# Fitting an antibody to a helical face of a DUF4286 protein

The site on this DUF4286 domain-containing protein from Thermoflavifilum poses a mixed chemical problem. Its helices expose acidic and basic side chains alongside proline, valine and tryptophan. A binder has to cover the nonpolar patches while finding partners for the charged groups it takes out of water.

Target sequence: MIICNITWNVSTEALERWQNWLRHSWMPVLQQRDVRQLHFCRLLHQPDEGFTFTQQMGVQNMEAYQKLMQRLQPELQEMAQLLGTSVVYFQTVMEEISL

Starting antibody Fv: VH: EVQLQQPGPVLVKPGPSVKISCKASGFSITFRAIHWVKQSHGKSLEWIGLVKSLSGYSYYNQQFKGKATLTVDTSSSTAYMDLNSLTSEDSAVYYCTRLDYDIDMFDVWGTGTTVTVSS VL: QIVLTQSPALMAASPGEKVTITCSVSSSNDLIPVHWYQQKSETSPKPWIYGTSNLASGVPVRFSGSGSGTSYSLTISSMEAEDAATYYCQQNYQIPATFGGGTKLEIK

Antibody residues carry HC for the heavy chain or LC for the light chain, and are numbered sequentially along each. Residues with no chain label belong to the target. Each mutant is compared with the working design, the best one so far. All structures and outcomes here are computed predictions, and none comes from an experiment.

## HC F31N and HC D102S

This mutant is expected to be a weaker binder. In the starting design, HC F31 lies against target Q77, E78 and Q81, while HC D102 forms a salt bridge with R17. The mutant cannot be placed reliably, and losing either the ring or the charge could be responsible.

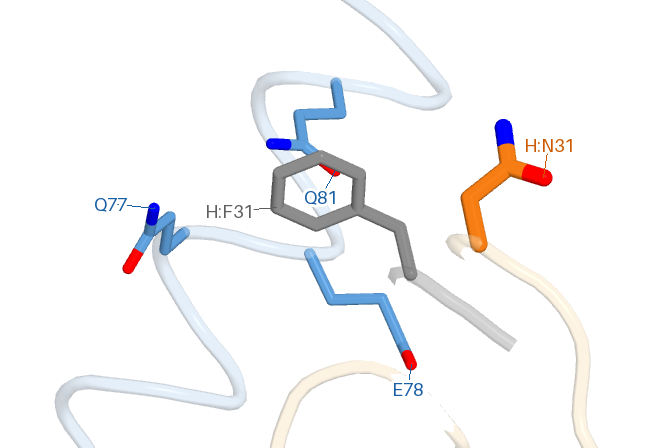
HC F31N beside target Q77, E78 and Q81, with the old side chain gray, the new one orange and target residues blue. In every panel, a dashed line is a polar contact in that particular model; the text counts only contacts that most of the models share.

## HC L54F, HC Y59F and HC D102N

A weaker binder is expected here too. Beforehand, HC L54 touches target P74 and Q77, HC Y59 rests on P28, and HC D102 pairs with R17. No dependable structure emerges. Both mutants so far neutralize HC D102, which suggests that its charge matters, although neither isolates it.

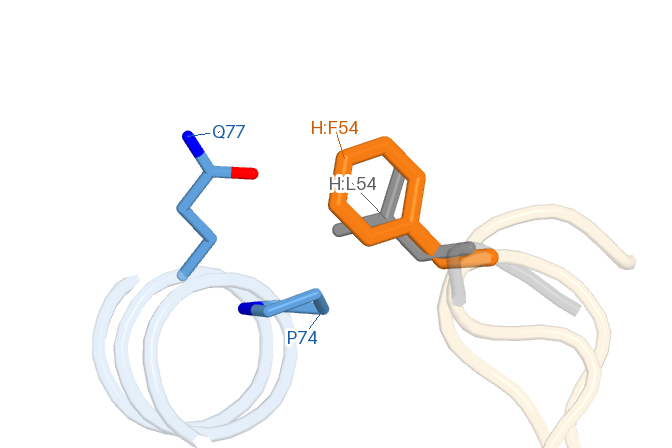
HC L54F near target P74 and Q77.

## HC A33P and LC P33V

Together these are expected to make a stronger binder, and both enter the working design. HC A33 has no stable target contact, but the proline replacing it meets E78. Nearby, HC K52 gains a hydrogen bond to the backbone of S25, while HC F31 loses E78 and LC Y93 loses R23. LC position 33 makes no lasting contact either way. Changes in loop shape may help, but the credit cannot be divided.

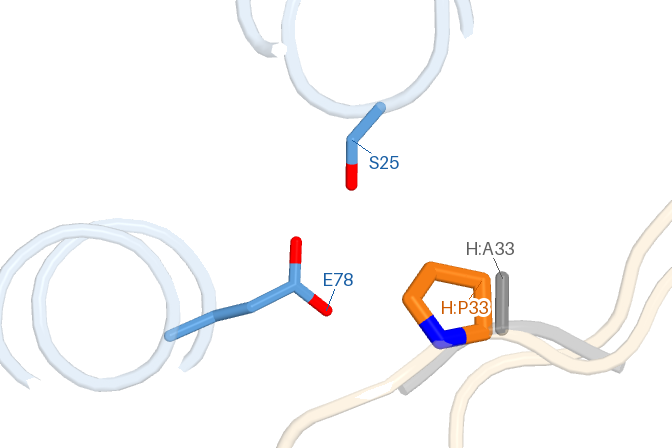
HC A33P with target S25 and E78.

## HC M105L

The expected result is a weaker binder. Neither side chain steadily touches the target, yet HC F31 loses Q77, HC P33 loses E78, and HC K52 loses its bond to the S25 backbone. New LC contacts with R23 and H24 apparently do not compensate. The methionine may support the binding loops indirectly.

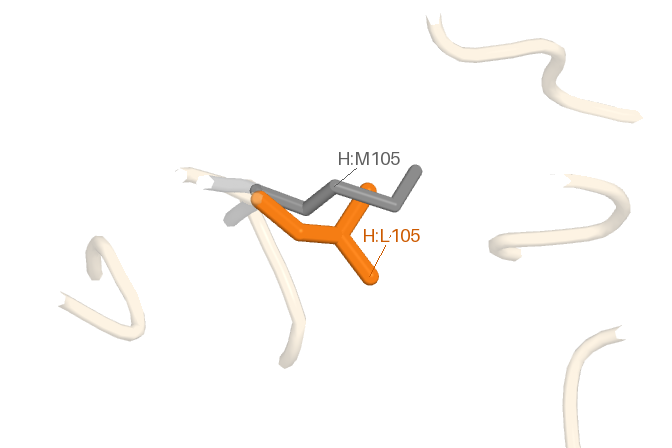
HC M105L, with no target residue near enough to draw.

## HC F31S and HC P33Y

This pair is expected to give a much weaker binder. It removes the ring lying on target Q77 and Q81, and puts a bulky tyrosine where proline meets E78. Lost packing and crowding are both plausible, but the mutant's placement is too uncertain to tell.

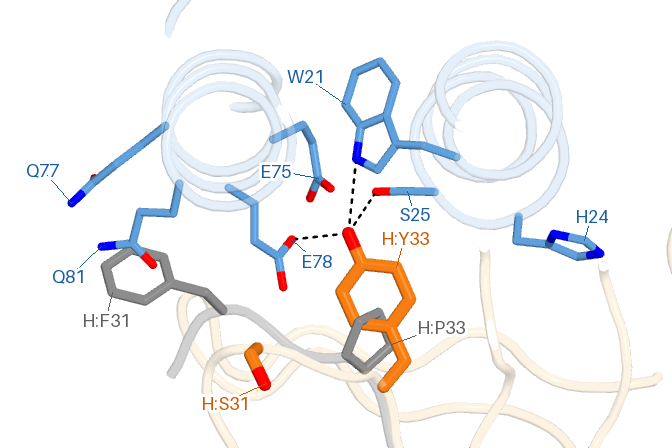
HC P33Y and HC F31S among target residues including S25, Q77, E78 and Q81.

## HC Y101E

On its own, this substitution is expected to produce a much weaker binder. HC Y101, in the third heavy-chain binding loop, nestles against target N20, W21 and L82, and its backbone hydrogen-bonds to N20. The mutant has no trustworthy bound structure. A carboxylate probably fits poorly against tryptophan and leucine, which offer little to replace its surrounding water.

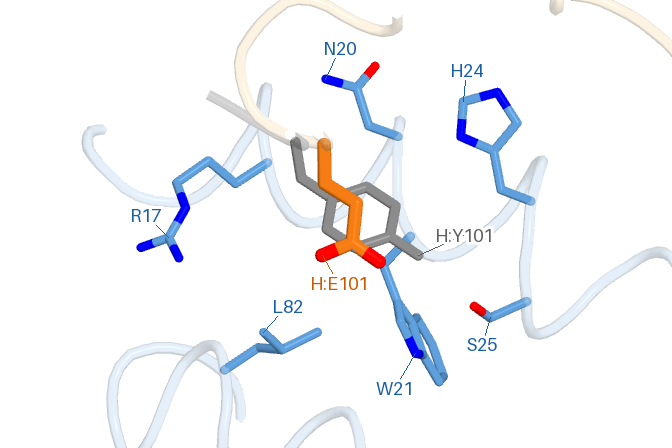
HC Y101E with target residues including N20, W21 and L82.

## HC F31G, HC K52L and HC D104N

The prediction is again a much weaker binder. In the working design, HC K52 hydrogen-bonds to target S25 and forms salt bridges with E75 and E78, which leucine cannot do. The mutant also drops the HC F31 ring and neutralizes HC D104, a partner of N20, R23 and H24. It cannot be positioned with confidence, and the three effects remain entangled.

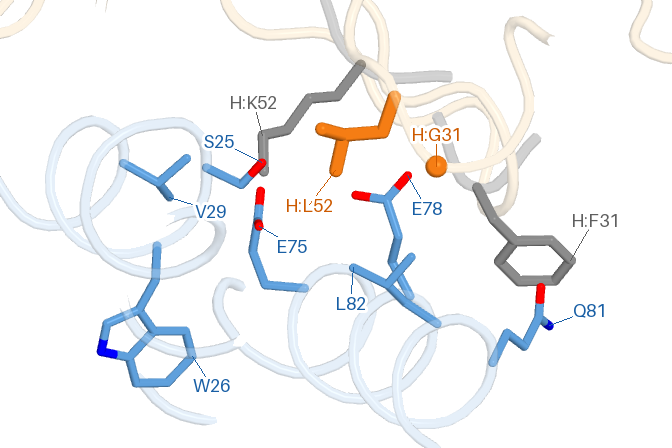
HC K52L and HC F31G near target S25, V29, E75, E78 and Q81.

## HC R32Y, HC Y59L and LC I95Q

This combination is expected to be a much weaker binder. HC Y59 and LC I95 both lean on target P28, whereas their replacements only graze it. HC Y32 just brushes R17, where the original arginine has no stable contact. Looser packing around P28 may contribute, as may lost contacts with V29, Q77 and E78.

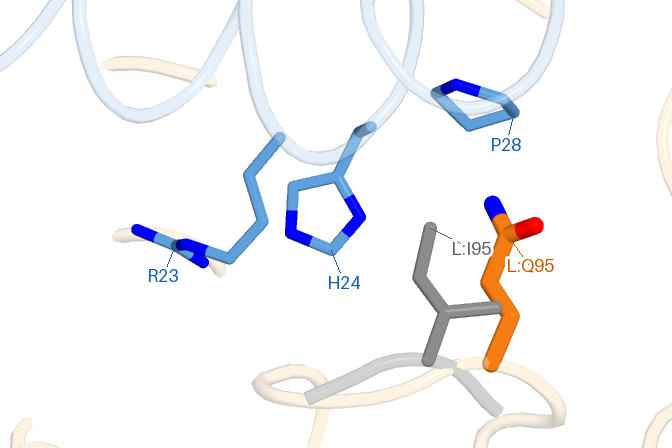
LC I95Q beside target R23, H24 and P28.

## LC I95T

This mutant is expected to be a stronger binder and becomes the working design. The isoleucine touches target P28, while the smaller, more polar threonine has no persistent target contact. Meanwhile, LC Y93 regains its contact with R23. The loop may settle more comfortably, but the contacts do not clearly explain the gain.

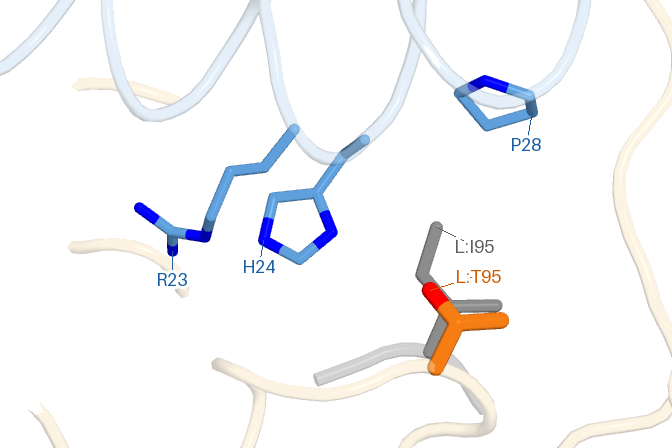
LC I95T beside target R23, H24 and P28.

## HC K52T, HC L54R and HC D102S

A much weaker binder is expected from these three. They remove the charges that pair with target E75, E78 and R17, and replace the leucine on P74 and Q77. With no reliable complex to inspect, the likeliest reading is that an arginine two positions from the lost lysine cannot make up for those salt bridges.

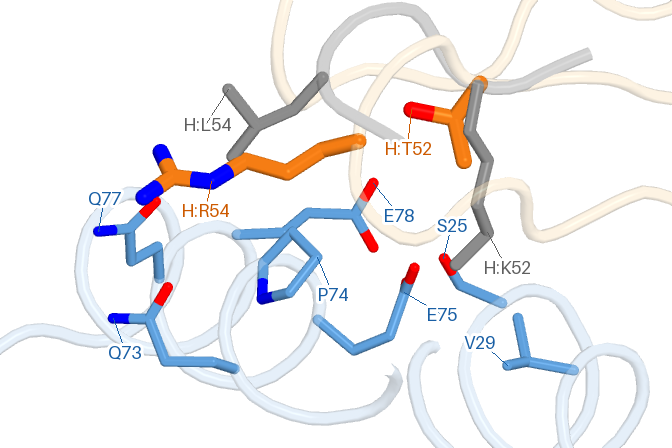
HC K52T and HC L54R, overlaid on the working design's pose, near target S25, P74, E75, Q77 and E78.

## HC F31G

Glycine here is expected to make a much weaker binder. The phenylalanine covers target Q77 and Q81, while glycine only skims E78 and Q81. This isolates a position previously changed only alongside others. The ring probably supplies useful packing, and glycine may also loosen the loop.

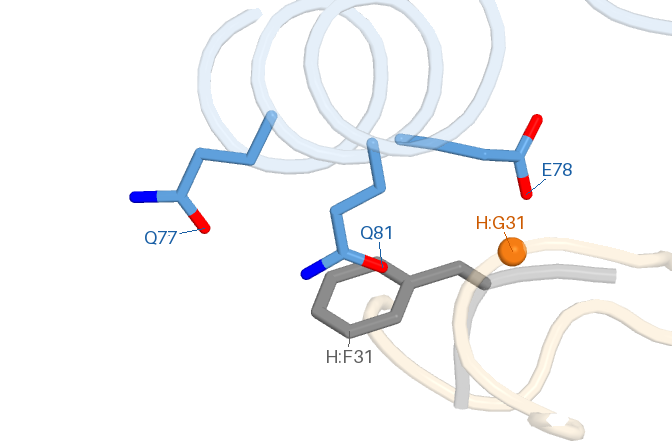
HC F31G with target Q77, E78 and Q81.

## HC S53P, HC L54R and LC L31T

The mutant is expected to be a much weaker binder. HC R54 hydrogen-bonds to target Q77 in place of leucine's packing against P74 and Q77. The other two positions have no stable target contact before or after. These modest changes do not explain so large a drop, though proline could strain the loop.

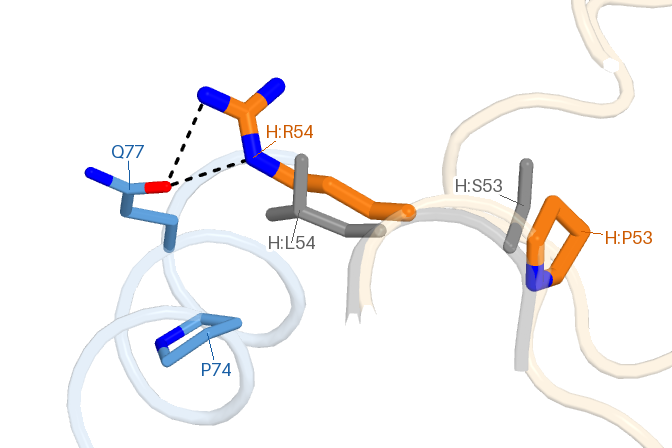
HC L54R and HC S53P near target P74 and Q77.

## HC L54T, HC Y57E and LC N92Y

A stronger binder is expected, and all three substitutions are carried forward. HC T54 keeps the contact with target P74, trades Q77 for E75 and E78, and hydrogen-bonds to E75. HC E57 gives up tyrosine's contacts with P28 and V29 for salt bridges to R33 and R71. Around it, HC S55 gains a hydrogen bond to R71 and HC Y59 picks up V29.

LC Y92 preserves asparagine's packing and backbone hydrogen bond with H24. Better polar matching along the second heavy-chain binding loop is a plausible explanation, although no substitution is tested alone.

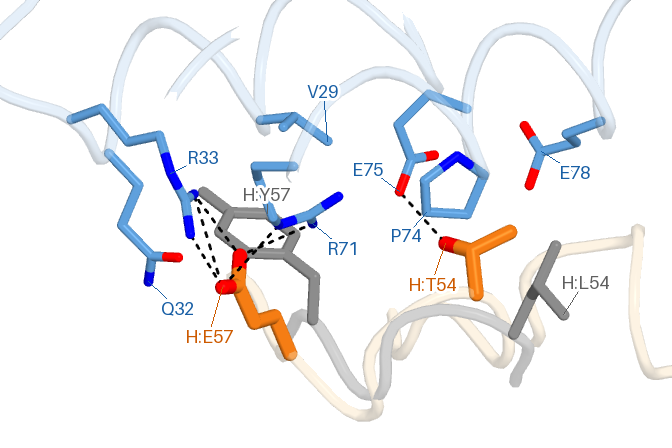
HC L54T and HC Y57E with target residues including R33, R71, P74, E75 and E78.

## HC F31G, HC E57F and LC Y92N

These are expected to yield a much weaker binder. HC F57 returns to target P28 and V29, abandoning both arginine salt bridges, and HC G31 hardly reaches E78. LC N92 still holds H24. Since HC F31G is already unfavorable alone, the drop cannot be assigned to the lost charge.

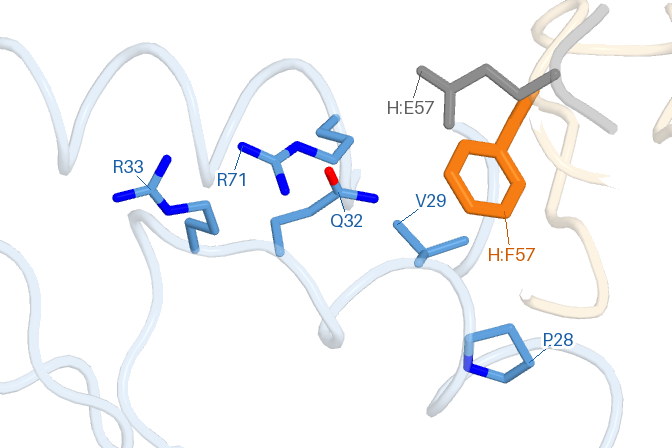
HC E57F among target P28, V29, Q32, R33 and R71.

## HC Y101L and HC D104G

This pair, too, is expected to be a much weaker binder. HC L101 retains tyrosine's partners, target N20, W21 and L82, along with the backbone hydrogen bond. HC G104 loses aspartate's hydrogen bond to H24 and most of its contact with N20. That loss is the more visible one, but leucine may also fill the tyrosine's space less well.

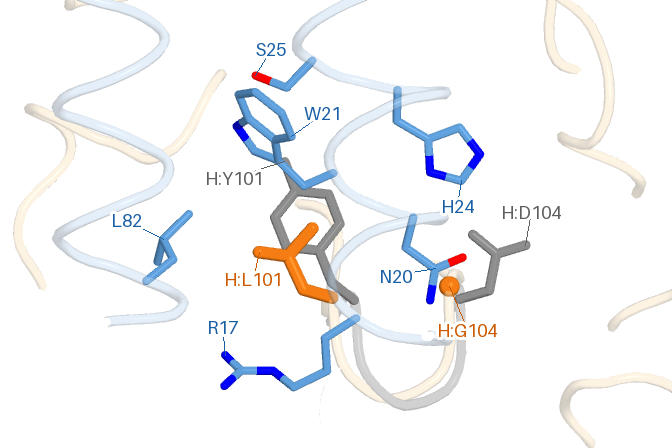
HC Y101L and HC D104G near target N20, W21, H24 and L82.

## HC Y59S and LC Y92N

The expectation is a much weaker binder. HC Y59 spans target P28, V29 and Q32, and serine holds none of them. LC N92 still touches H24 but lacks the backbone hydrogen bond this time. Uncovering the nonpolar patch is a likely cost, though the two substitutions are not separated.

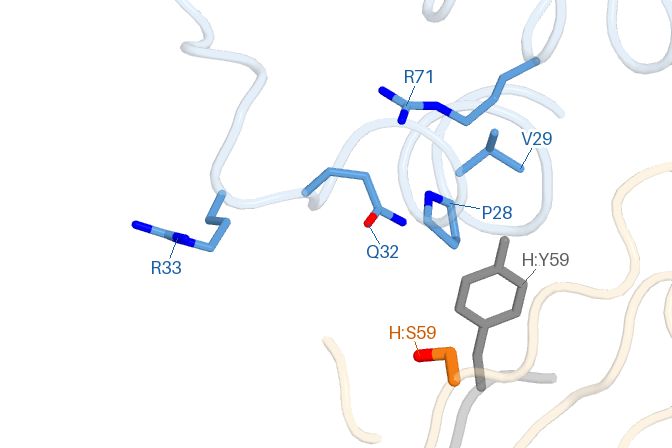
HC Y59S with target residues including P28, V29 and Q32.

## HC K52L, HC T54R and LC Y92N

Once more, a much weaker binder is expected. The substitutions remove the lysine linking target S25, E75 and E78, the threonine bonded to E75, and the tyrosine at H24. The new arrangement is unresolved. Every mutant lacking HC K52 fares this poorly, which points to its importance, though each carries other changes.

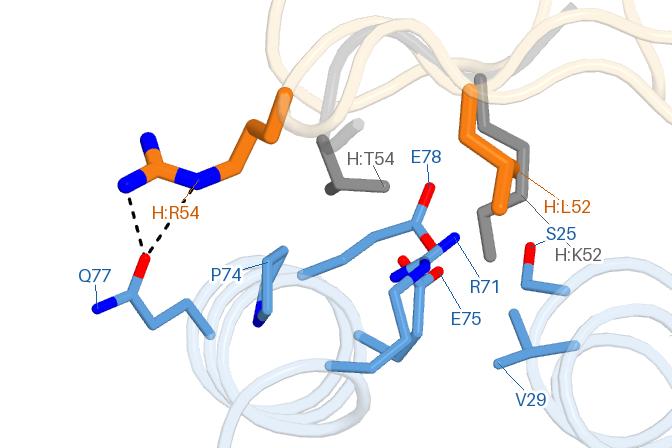
HC K52L and HC T54R near target S25, P74, E75 and E78.

## HC P33G and HC E57L

This mutant is expected to be a much weaker binder. HC L57 touches target R71 but cannot form glutamate's salt bridges to it and R33. HC position 33 makes only glancing contact before and after, while HC K52 loses V29 and its bond to the S25 backbone. Lost charge pairing and a more flexible loop could both contribute.

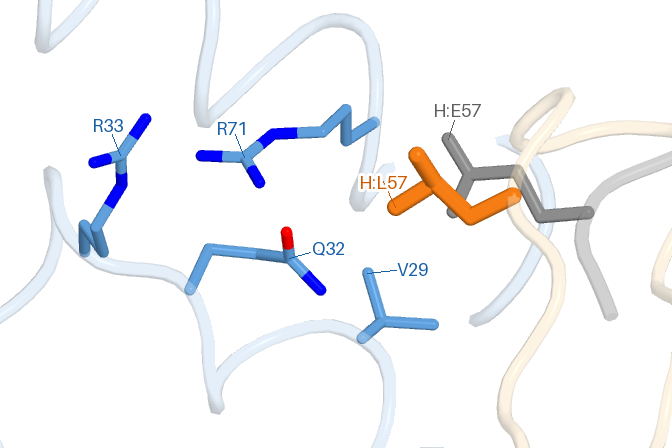
HC E57L beside target V29, Q32, R33 and R71.

## The final design

The best design carries HC A33P, HC L54T and HC Y57E, with LC P33V, LC N92Y and LC I95T. It is expected to be a much stronger binder than the starting antibody, and its interface is predicted with moderate confidence.

Final sequence: VH: EVQLQQPGPVLVKPGPSVKISCKASGFSITFRPIHWVKQSHGKSLEWIGLVKSTSGESYYNQQFKGKATLTVDTSSSTAYMDLNSLTSEDSAVYYCTRLDYDIDMFDVWGTGTTVTVSS VL: QIVLTQSPALMAASPGEKVTITCSVSSSNDLIVVHWYQQKSETSPKPWIYGTSNLASGVPVRFSGSGSGTSYSLTISSMEAEDAATYYCQQYYQTPATFGGGTKLEIK

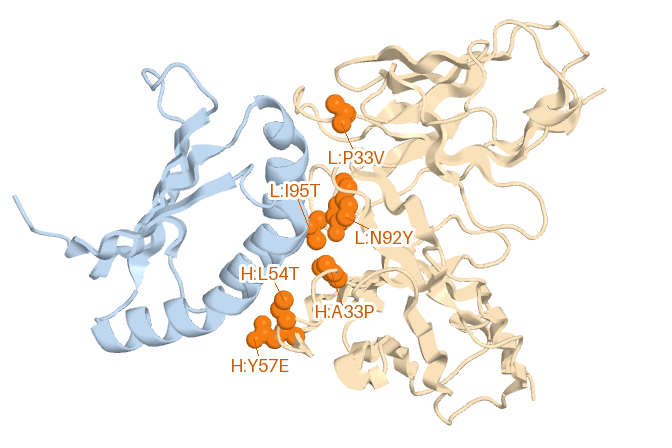
The whole final complex, with the target pale blue, the binder pale orange and side chains that differ from the start as orange spheres.

## What this target wants

The predictions favor aromatic side chains at three places: HC F31 against target Q77, E78 and Q81, HC Y101 against N20, W21 and L82, and HC Y59 across P28, V29 and Q32. Single substitutions support the first two.

They also favor matched charges and hydrogen bonds, although this evidence comes from combined substitutions. HC K52 pairs with E75 and E78, with the small, polar HC T54 alongside. Acidic HC E57 faces R33 and R71, and HC D102 faces R17. HC D104 and the backbone of LC Y92 hydrogen-bond to H24.

Away from direct contact, the predictions prefer threonine to isoleucine at LC 95 and methionine to leucine at HC 105. They argue against shrinking the three aromatics, placing an acid beside W21 and L82, or removing the paired charges. Arginine at HC 54 also appears only in mutants predicted to bind much more weakly, despite the target's nearby glutamates.